# Side-chain changes in a nanobody modelled against a DUF4087 domain-containing protein

Target, a DUF4087 domain-containing protein from Alphaproteobacteria: MPGLSILFFLLASPLETRCGWLDNPSPANWWLTDRDGEWVLMLQGAHDRNGFIDAPWDTGAGDWVETNGSYGYGCGCFIGSVDPATGWATSVIRVQPLPLAQCRQDPALPPR

Starting nanobody (VHH): QVQLVETGGGLVQAGGSLRLSCAASGNDSIPDVMGWYRQAPGKQRELVAAIDDEGYPLYADSVQGRFTISRDNAKNAVYLQMNSLTPEDTAVYFCNAIKFGDNGVKSSNDYWGQGTQVTVSS

This is the structural model for those sequences.
């Protein structure tokens, strides 16, 4: 393991991976719900320059549950950073869709 | 397990340039994200730049426009071109890699190099 000790300074501002429910219930509104809460990736009319809109990923690569036309939710991870005080993702470099079972079978996540 | 080896650090005068390289080795697939962090004495380690396996970059505000990150997936390597260096860029620079688990598995691992010193003199 690099560092040889706990990654104490990585807790300050490093990139991290967060996994859970990936929600897009309506146009330009995206967030991820993990065990720690809900993290905003995009809100319509309040676009944050966190990189989410430009990060490459394929919505068709994972299972998707349509709840409103093509909008709905899936399971996934993102690599980036968050601000717990605001609930926003402050950086997003990569989004990784996952099979729904990864979230449905995770007891730390709310059921869907 | 992934091992990361940094090269290219050294002493450079202010206004100068330096190019860091980091090679990843091991039996694993290419990392999903590679990047550079730096740590100056008495300061916390901070992200400098990162790049995903498709070439999408992310930069810290303090280096935007002066540093360029790139990667070569065939060589499993990441590079940091550092231009217009100032004494405030003096730090140990660490290579980092992040890999998701196998396809369909909700997990990731982080790997770190040992660091390379960059010193910018006036």

The site centred on the target's strands, where hydrophobic Ile79 and Ile93 accompanied Thr17, Arg94 and Gln96. It extended to target loops carrying Leu15 and Pro56 and to a helix carrying Gln102. All three CDRs of the starting binder took part, as did its framework. Its Asp32 and Asp53 formed salt bridges with target Arg94, while its Lys106 reached target Cys19, Leu98, Gln102 and Asp106.

All structures and binding outcomes here were computed, and none was measured. Residues are numbered sequentially along each chain, without an antibody numbering scheme. Every change was made in the binder, and the starting design served as the first running best.

## 1. Asp52 to Ser, Tyr56 to Phe and Val105 to Gln

In CDR2, Asp52 grazed target Pro56, Ile93 and Arg94, while Tyr56 hydrogen-bonded to the backbone of target Gly51 and lay against Asp54, Ala55, Pro56 and Ile93. Val105, in CDR3, brushed target Leu98 and Gln102. Given these changes, the mutant was expected to fall far short of the running best in binding the target. No reliable pose emerged. Phe lacks the hydroxyl of Tyr, and Gln is more polar than Val, but their effects could not be separated.

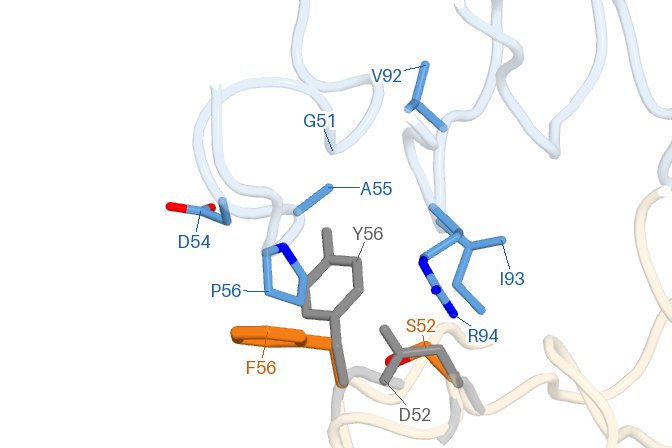
Tyr56 to Phe and Asp52 to Ser, overlaid on the earlier pose near target Gly51, Pro56, Ile93 and Arg94, with old side chains gray, new ones orange and target residues blue. In every panel, a dashed line is a polar contact in that particular model; the text counts only contacts that most of the models share.

## 2. Ala50 to Pro, Asp52 to Glu and Phe100 to Met

Ala50, in CDR2, lightly touched target Leu15 and Ile93, and Asp52 sat near target Arg94. Phe100, in CDR3, covered target Thr17, Cys77, Ile79, Arg94 and Gln96. The mutant was dropped, with much weaker predicted binding. It could not be placed confidently on the target. Proline may have strained the backbone, although either accompanying change could have contributed.

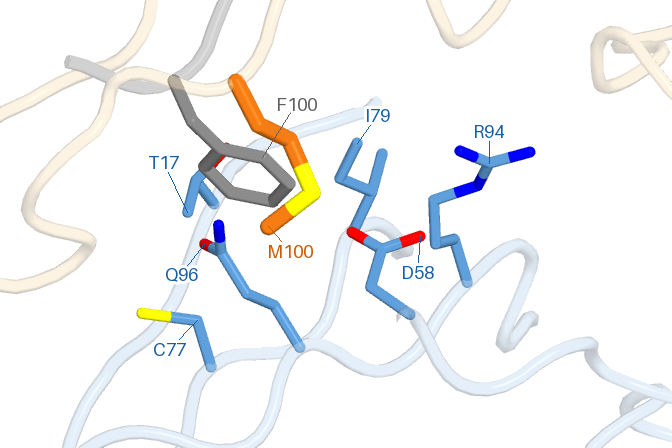
Phe100 to Met beside target Thr17, Cys77, Ile79, Arg94 and Gln96.

## 3. Asp52 to Tyr

Asp52 made only marginal contact with target Pro56, Ile93 and Arg94. What was modelled here was its replacement by Tyr alone, which appeared to impair binding severely. The complex had no dependable pose. A large aromatic ring may not have fitted the space beside these target residues.

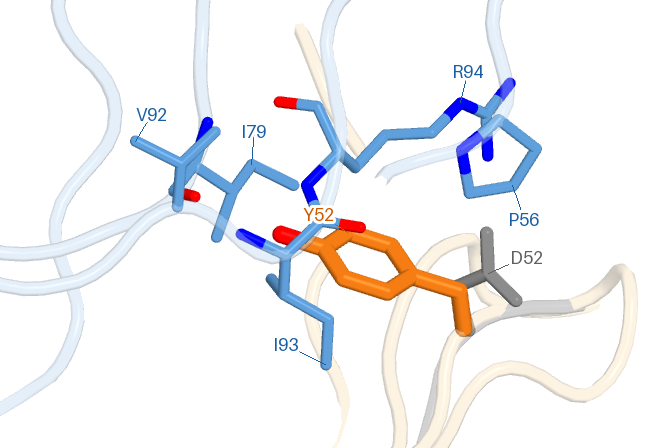
Asp52 to Tyr, overlaid on the earlier pose near target Pro56, Ile93 and Arg94.

## 4. Ile51 to Leu

Ile51, in CDR2, scarcely reached target Ile93. Given Leu at this position, the mutant was expected to bind far less well than the running best. Leu kept the faint contact, but the pose shifted. Binder Phe100 left target Arg94, Lys106 lost its backbone hydrogen bond to target Gln102, and Ser108 no longer packed against target Thr17. These distant losses suggested that the branching of Ile51 helped to position the binder indirectly.

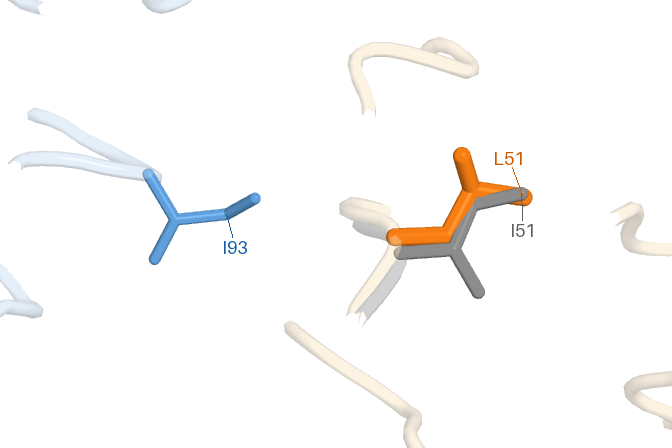
Ile51 to Leu beside target Ile93.

## 5. Ser108 to Asp

Ser108, in CDR3, rested against target Thr17 and hydrogen-bonded to it. The Asp mutant was set aside, as it was predicted to bind worse. Asp108 held no steady contact. Binder Lys106 gained target Thr17 but lost Leu98 and its backbone bond to Gln102, and binder Phe100 lost target Arg94. A larger, charged group was probably a poor substitute for the small hydroxyl.

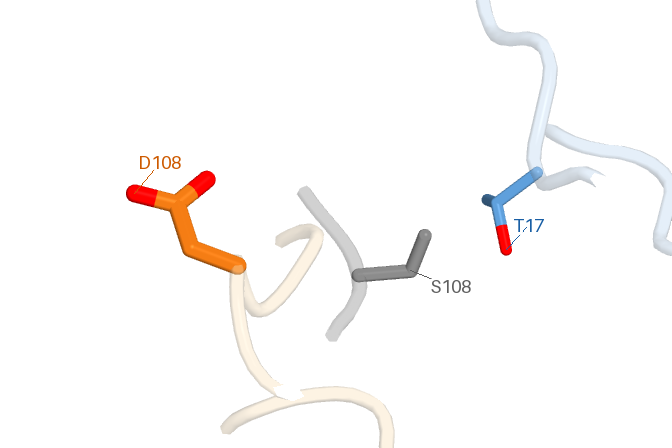
Ser108 to Asp beside target Thr17.

## 6. Asp52 to Val, Ile98 to Lys and Phe100 to Ile

Asp52 bordered target Arg94. In CDR3, Ile98 leaned on target Ile79, and Phe100 spanned the surrounding strand surface. Modelled together, these changes appeared to weaken binding greatly. The binder adopted a different pose, with Val52 on target Ala28, Lys98 salt-bridged to target Asp54, and Ile100 on target Trp30 and Trp57. Placing a charge where hydrophobic packing had been may have disfavoured the original pose, though no change was isolated.

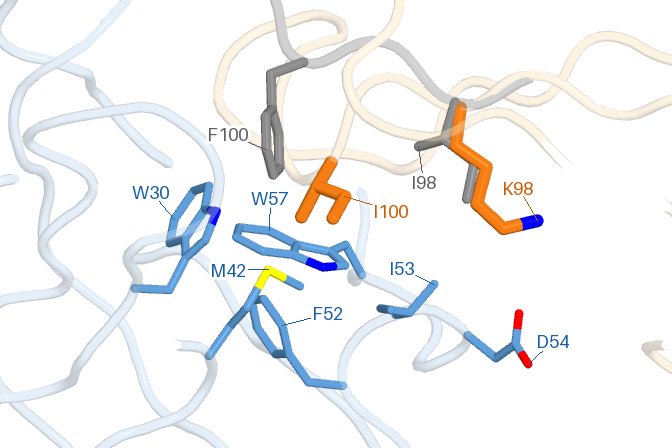
Phe100 to Ile and Ile98 to Lys near target Trp30, Asp54 and Trp57, with the earlier binder overlaid on the mutant's pose.

## 7. Val33 to Ile

Val33, in CDR1, nestled against target Ile79 and Ile93. Given the change to Ile, the mutant was expected to trail the running best by a wide margin. No convincing pose was found. Ile adds just a methylene group while keeping the hydrophobic character, which suggested a snug site with little spare room.

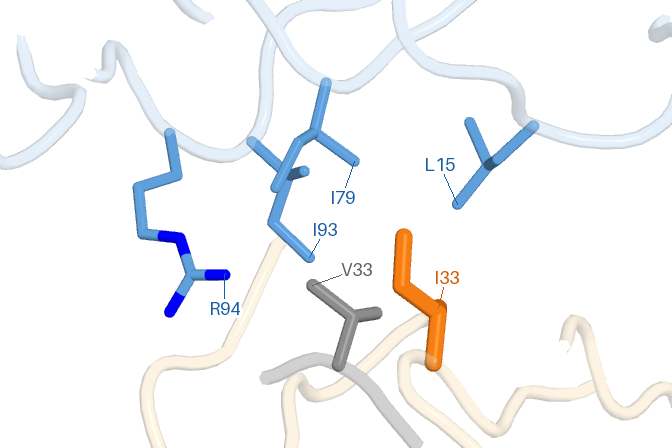
Val33 to Ile beside target Leu15, Ile79, Ile93 and Arg94.

## 8. Ala50 to Ile, Ile51 to Asp and Ile98 to Phe

Ala50 skimmed target Leu15 and Ile93, Ile51 skimmed target Ile93, and Ile98 packed against target Ile79. This mutant was discarded, its computed binding being far poorer. Its placement on the target was uncertain. Added bulk at positions 50 and 98 could have crowded the interface, or Asp51 could have disturbed a position that had already proved sensitive.

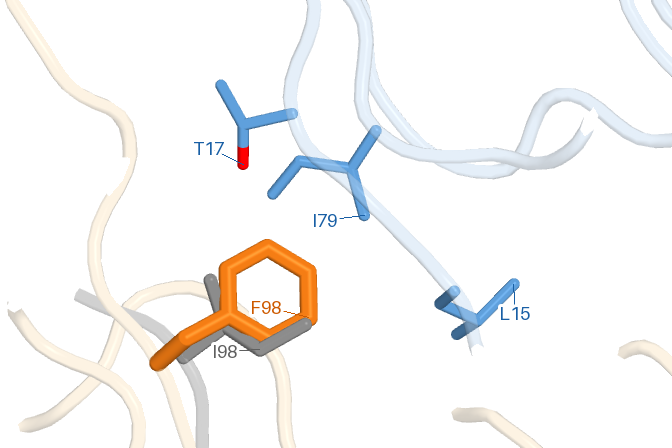
Ile98 to Phe, overlaid on the earlier pose near target Leu15, Thr17 and Ile79.

## 9. Ser108 to Ala

Ser108 offered target Thr17 both packing and a hydrogen bond. Removal of its hydroxyl was modelled here, and it appeared to impair binding. Ala108 still touched target Thr17, but without the bond. Binder Phe100 also lost target Arg94, and Lys106 lost target Cys19 and Leu98. Together with the Asp mutant, this suggested that the serine hydroxyl helped to anchor CDR3.

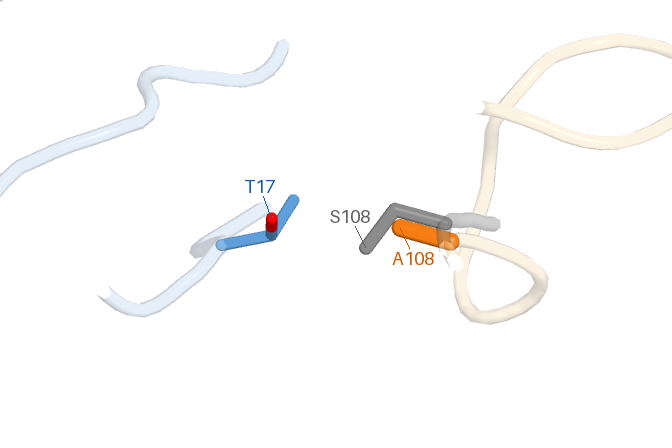
Ser108 to Ala beside target Thr17.

## 10. Leu58 to Tyr

Leu58, in CDR2, lay against target Ser91. Given Tyr in its place, the mutant was expected to fall well below the running best in binding. The prediction did not settle on a trustworthy pose. The longer, rigid ring may have been difficult to accommodate against the target strand.

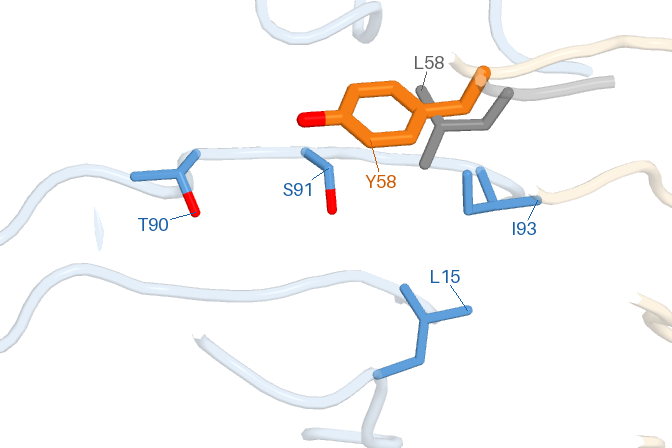
Leu58 to Tyr beside target Leu15, Thr90, Ser91 and Ile93.

## 11. Asp52 to Asn, Leu58 to Phe and Val105 to Pro

Asp52 and Val105 made glancing contacts, around target Arg94 and Gln102 respectively, while Leu58 packed against target Ser91. The mutant was dropped, with far weaker predicted binding. It yielded no credible pose. A second aromatic at position 58 was consistent with crowding there, but the other changes prevented attribution.

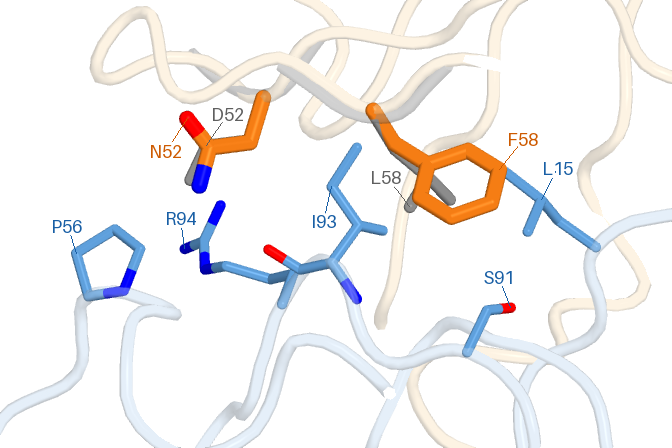
Leu58 to Phe and Asp52 to Asn, overlaid on the earlier pose near target Pro56, Ser91, Ile93 and Arg94.

## 12. Asp52 to Asn

Asp52 lay at the edge of contact with target Pro56, Ile93 and Arg94. Its conversion to the amide was now modelled alone, and appeared to damage binding heavily. No pose could be assigned with confidence, so this change could have accounted for the preceding result. Asn is similar in size but differs in charge and hydrogen bonding; the faint original contacts did not explain so large an effect.

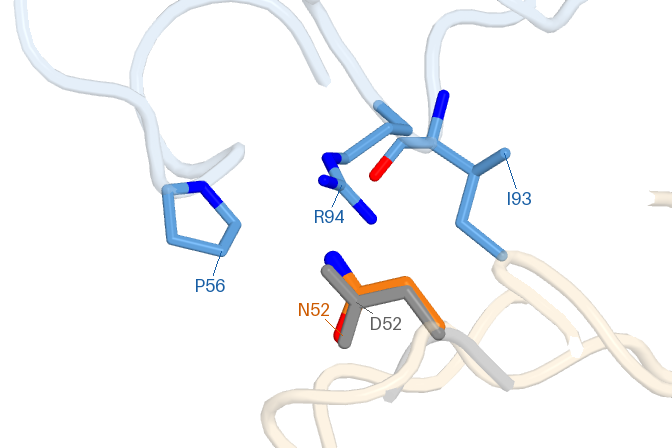
Asp52 to Asn, overlaid on the earlier pose near target Pro56, Ile93 and Arg94.

## 13. Glu54 to Phe

Glu54, in CDR2, rested on target Pro56. Given Phe here, the mutant was expected to surpass the running best in binding the target, and the change was carried forward. Phe54 retained the same partner. Aromatic faces pack well against proline rings, so Phe probably suited this nonpolar surface better than a charged side chain.

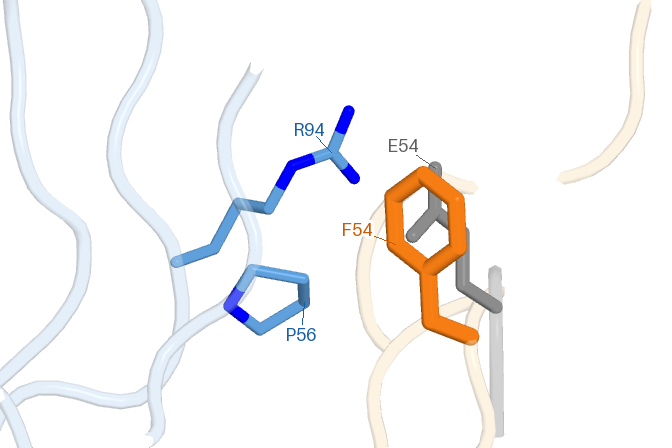
Glu54 to Phe beside target Pro56 and Arg94.

## 14. Gly104 to Asn

Gly104, in CDR3, passed close to target Leu98, Pro99 and Gln102. The Asn mutant brought no clear gain or loss in predicted binding, and Gly was retained. Asn104 only brushed target Pro99 and Gln102. The added amide seemed to be tolerated without finding a useful partner.

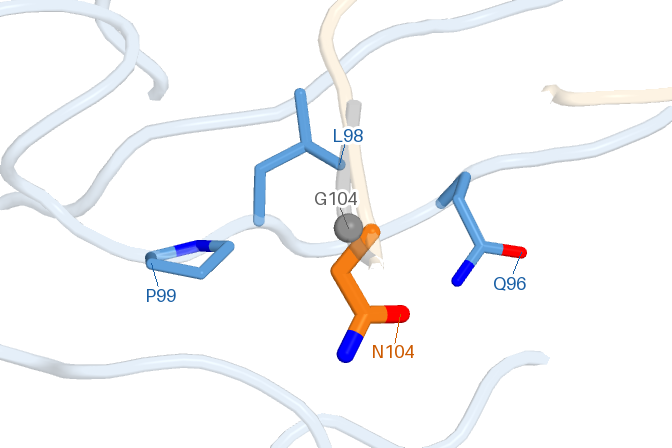
Gly104 to Asn near target Gln96, Leu98 and Pro99.

## 15. Ile51 to Val, Asp53 to Gly and Phe54 to Gln

Ile51 grazed target Ile93, Asp53 formed a salt bridge with target Arg94, and Phe54 lay on target Pro56. The modelled combination appeared to reduce binding sharply. It left no well-defined pose. Removing both the bridging carboxylate and the aromatic ring was a plausible cause, although the change at position 51 might also have mattered.

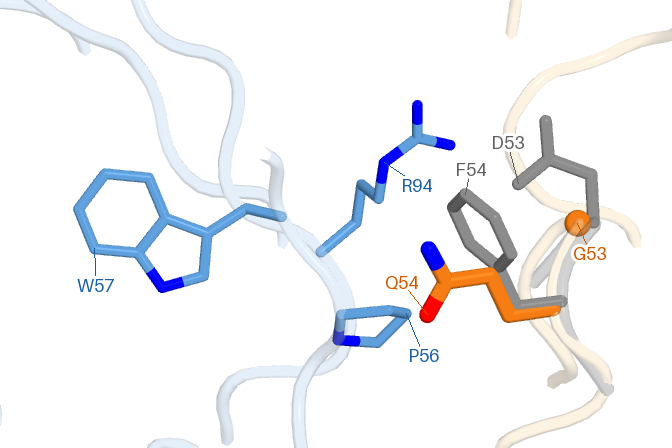
Phe54 to Gln and Asp53 to Gly, overlaid on the earlier pose near target Pro56, Trp57 and Arg94.

## 16. Asp52 to Ser, Tyr56 to Lys and Val105 to Leu

In the running best, Asp52 lightly touched target Pro56, Ile93 and Arg94, Tyr56 packed against target Asp54 and Pro56, and Val105 just reached target Leu98 and Gln102. Given these changes, the mutant was expected to bind better than the running best, and all three were carried forward.

Ser52 packed against target Arg94, and Lys56 against target Ile93. Leu105 engaged target Cys19, Gln102, Cys103 and Asp106. Binder Gly104 gained a backbone hydrogen bond to target Gln102, while Lys106 lost its own, along with its packing on target Cys19 and Leu98. The longer reach of Leu may have filled a patch that Val missed, but no change could be credited individually. Ser52 had also appeared in mutant 1, so its effect depended on, or was outweighed by, the residues accompanying it.

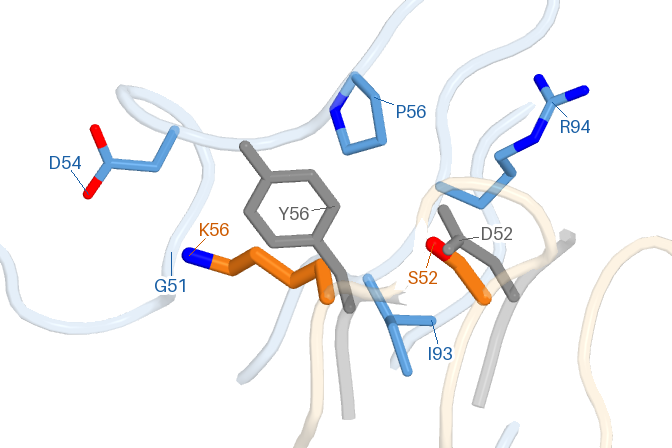
Tyr56 to Lys and Asp52 to Ser near target Asp54, Pro56, Ile93 and Arg94.

## 17. Pro31 to Ile, Leu58 to Ile and Asn103 to Asp

Pro31, in CDR1, had no lasting target contact, Leu58 met target Ser91, and Asn103, in CDR3, grazed target Gln102. The mutant was predicted to bind about equally well and was not adopted. Ile58 packed against target Ile93, while Ile31 and Asp103 made no steady contacts. Binder Lys106 regained target Cys19 and Leu98 and took back the backbone bond to target Gln102 from Gly104. These exchanges may have balanced out.

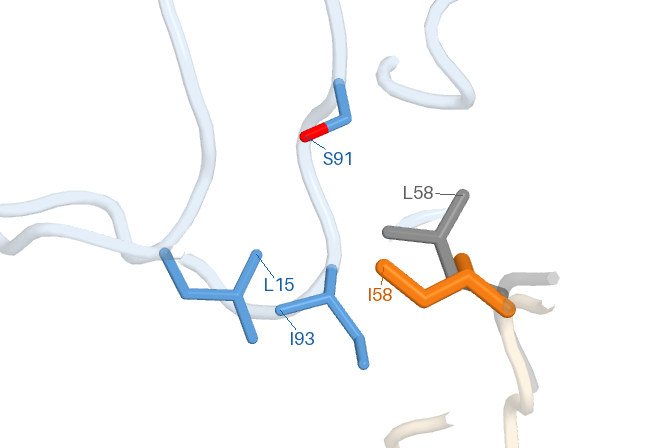
Leu58 to Ile beside target Leu15, Ser91 and Ile93.

## 18. Phe100 to Leu

Phe100 spread across target Thr17, Cys77, Ile79, Arg94 and Gln96. What was modelled here was a smaller hydrophobic residue, which appeared to leave binding largely unaffected; Phe was kept. Leu100 retained target Thr17, Ile79 and Gln96, while binder Gly104 lost its backbone bond to target Gln102. Nonpolar coverage of this part of the patch seemed sufficient without an aromatic ring.

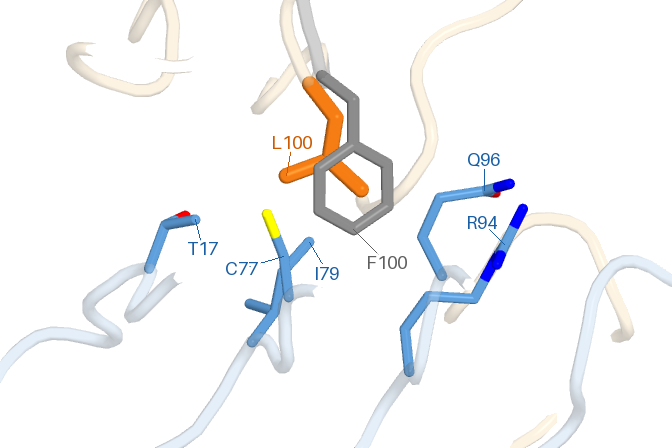
Phe100 to Leu beside target Thr17, Cys77, Ile79, Arg94 and Gln96.

## 19. Phe100 to Glu

Phe100 again began on the strand surface around target Ile79 and Arg94. Given Glu in its place, the mutant was expected to fall short of the running best and was not kept. Glu100 formed no stable contact, even with target Arg94. Binder Asp32 and Asp53 gained packing against that arginine, while Ile98 lost a contact with target Leu15. The carboxylate was probably too costly to bury on this partly hydrophobic surface.

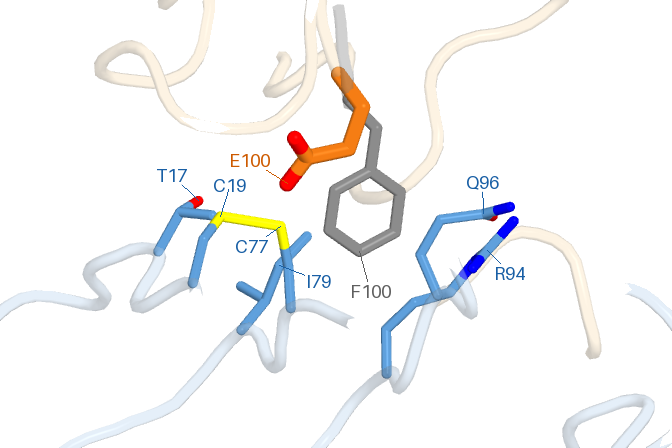
Phe100 to Glu near target Thr17, Cys77, Ile79, Arg94 and Gln96.

## Final design and preferences of the target

Mutant 16 was the overall best. It carried Asp52 to Ser, Glu54 to Phe, Tyr56 to Lys and Val105 to Leu, and was predicted to bind better than the starting design, with a confidently modelled interface.

Final sequence: QVQLVETGGGLVQAGGSLRLSCAASGNDSIPDVMGWYRQAPGKQRELVAAISDFGKPLYADSVQGRFTISRDNAKNAVYLQMNSLTPEDTAVYFCNAIKFGDNGLKSSNDYWGQGTQVTVSS

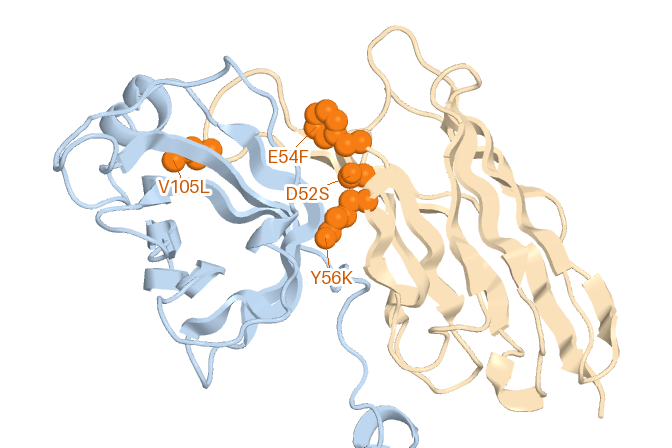
The whole final complex, with the target pale blue, the binder pale orange and side chains that differ from the start shown as orange spheres.

The predictions favoured closely fitted hydrophobic residues over the target's strands: binder Val33 on target Ile79 and Ile93, Ile98 on target Leu15 and Ile79, Phe or Leu at position 100, and an aliphatic residue at position 58. They also favoured an aromatic Phe54 over target Pro56 and Arg94, and the small hydroxyl of Ser108 at target Thr17. Binder Ser52, Lys56 and Leu105 were supported only as a set, with Leu105 reaching the target helix at Gln102.

The best model retained the salt bridges from binder Asp32 and Asp53 to target Arg94, and the framework contacts of Tyr37 and Leu47 around target Leu15, although none of these residues was changed alone. The predictions disfavoured extra bulk at binder positions 33 and 58, Asn or Tyr at 52, Leu in place of Ile51, loss of the Ser108 hydroxyl, and acidic side chains at 100 or 108.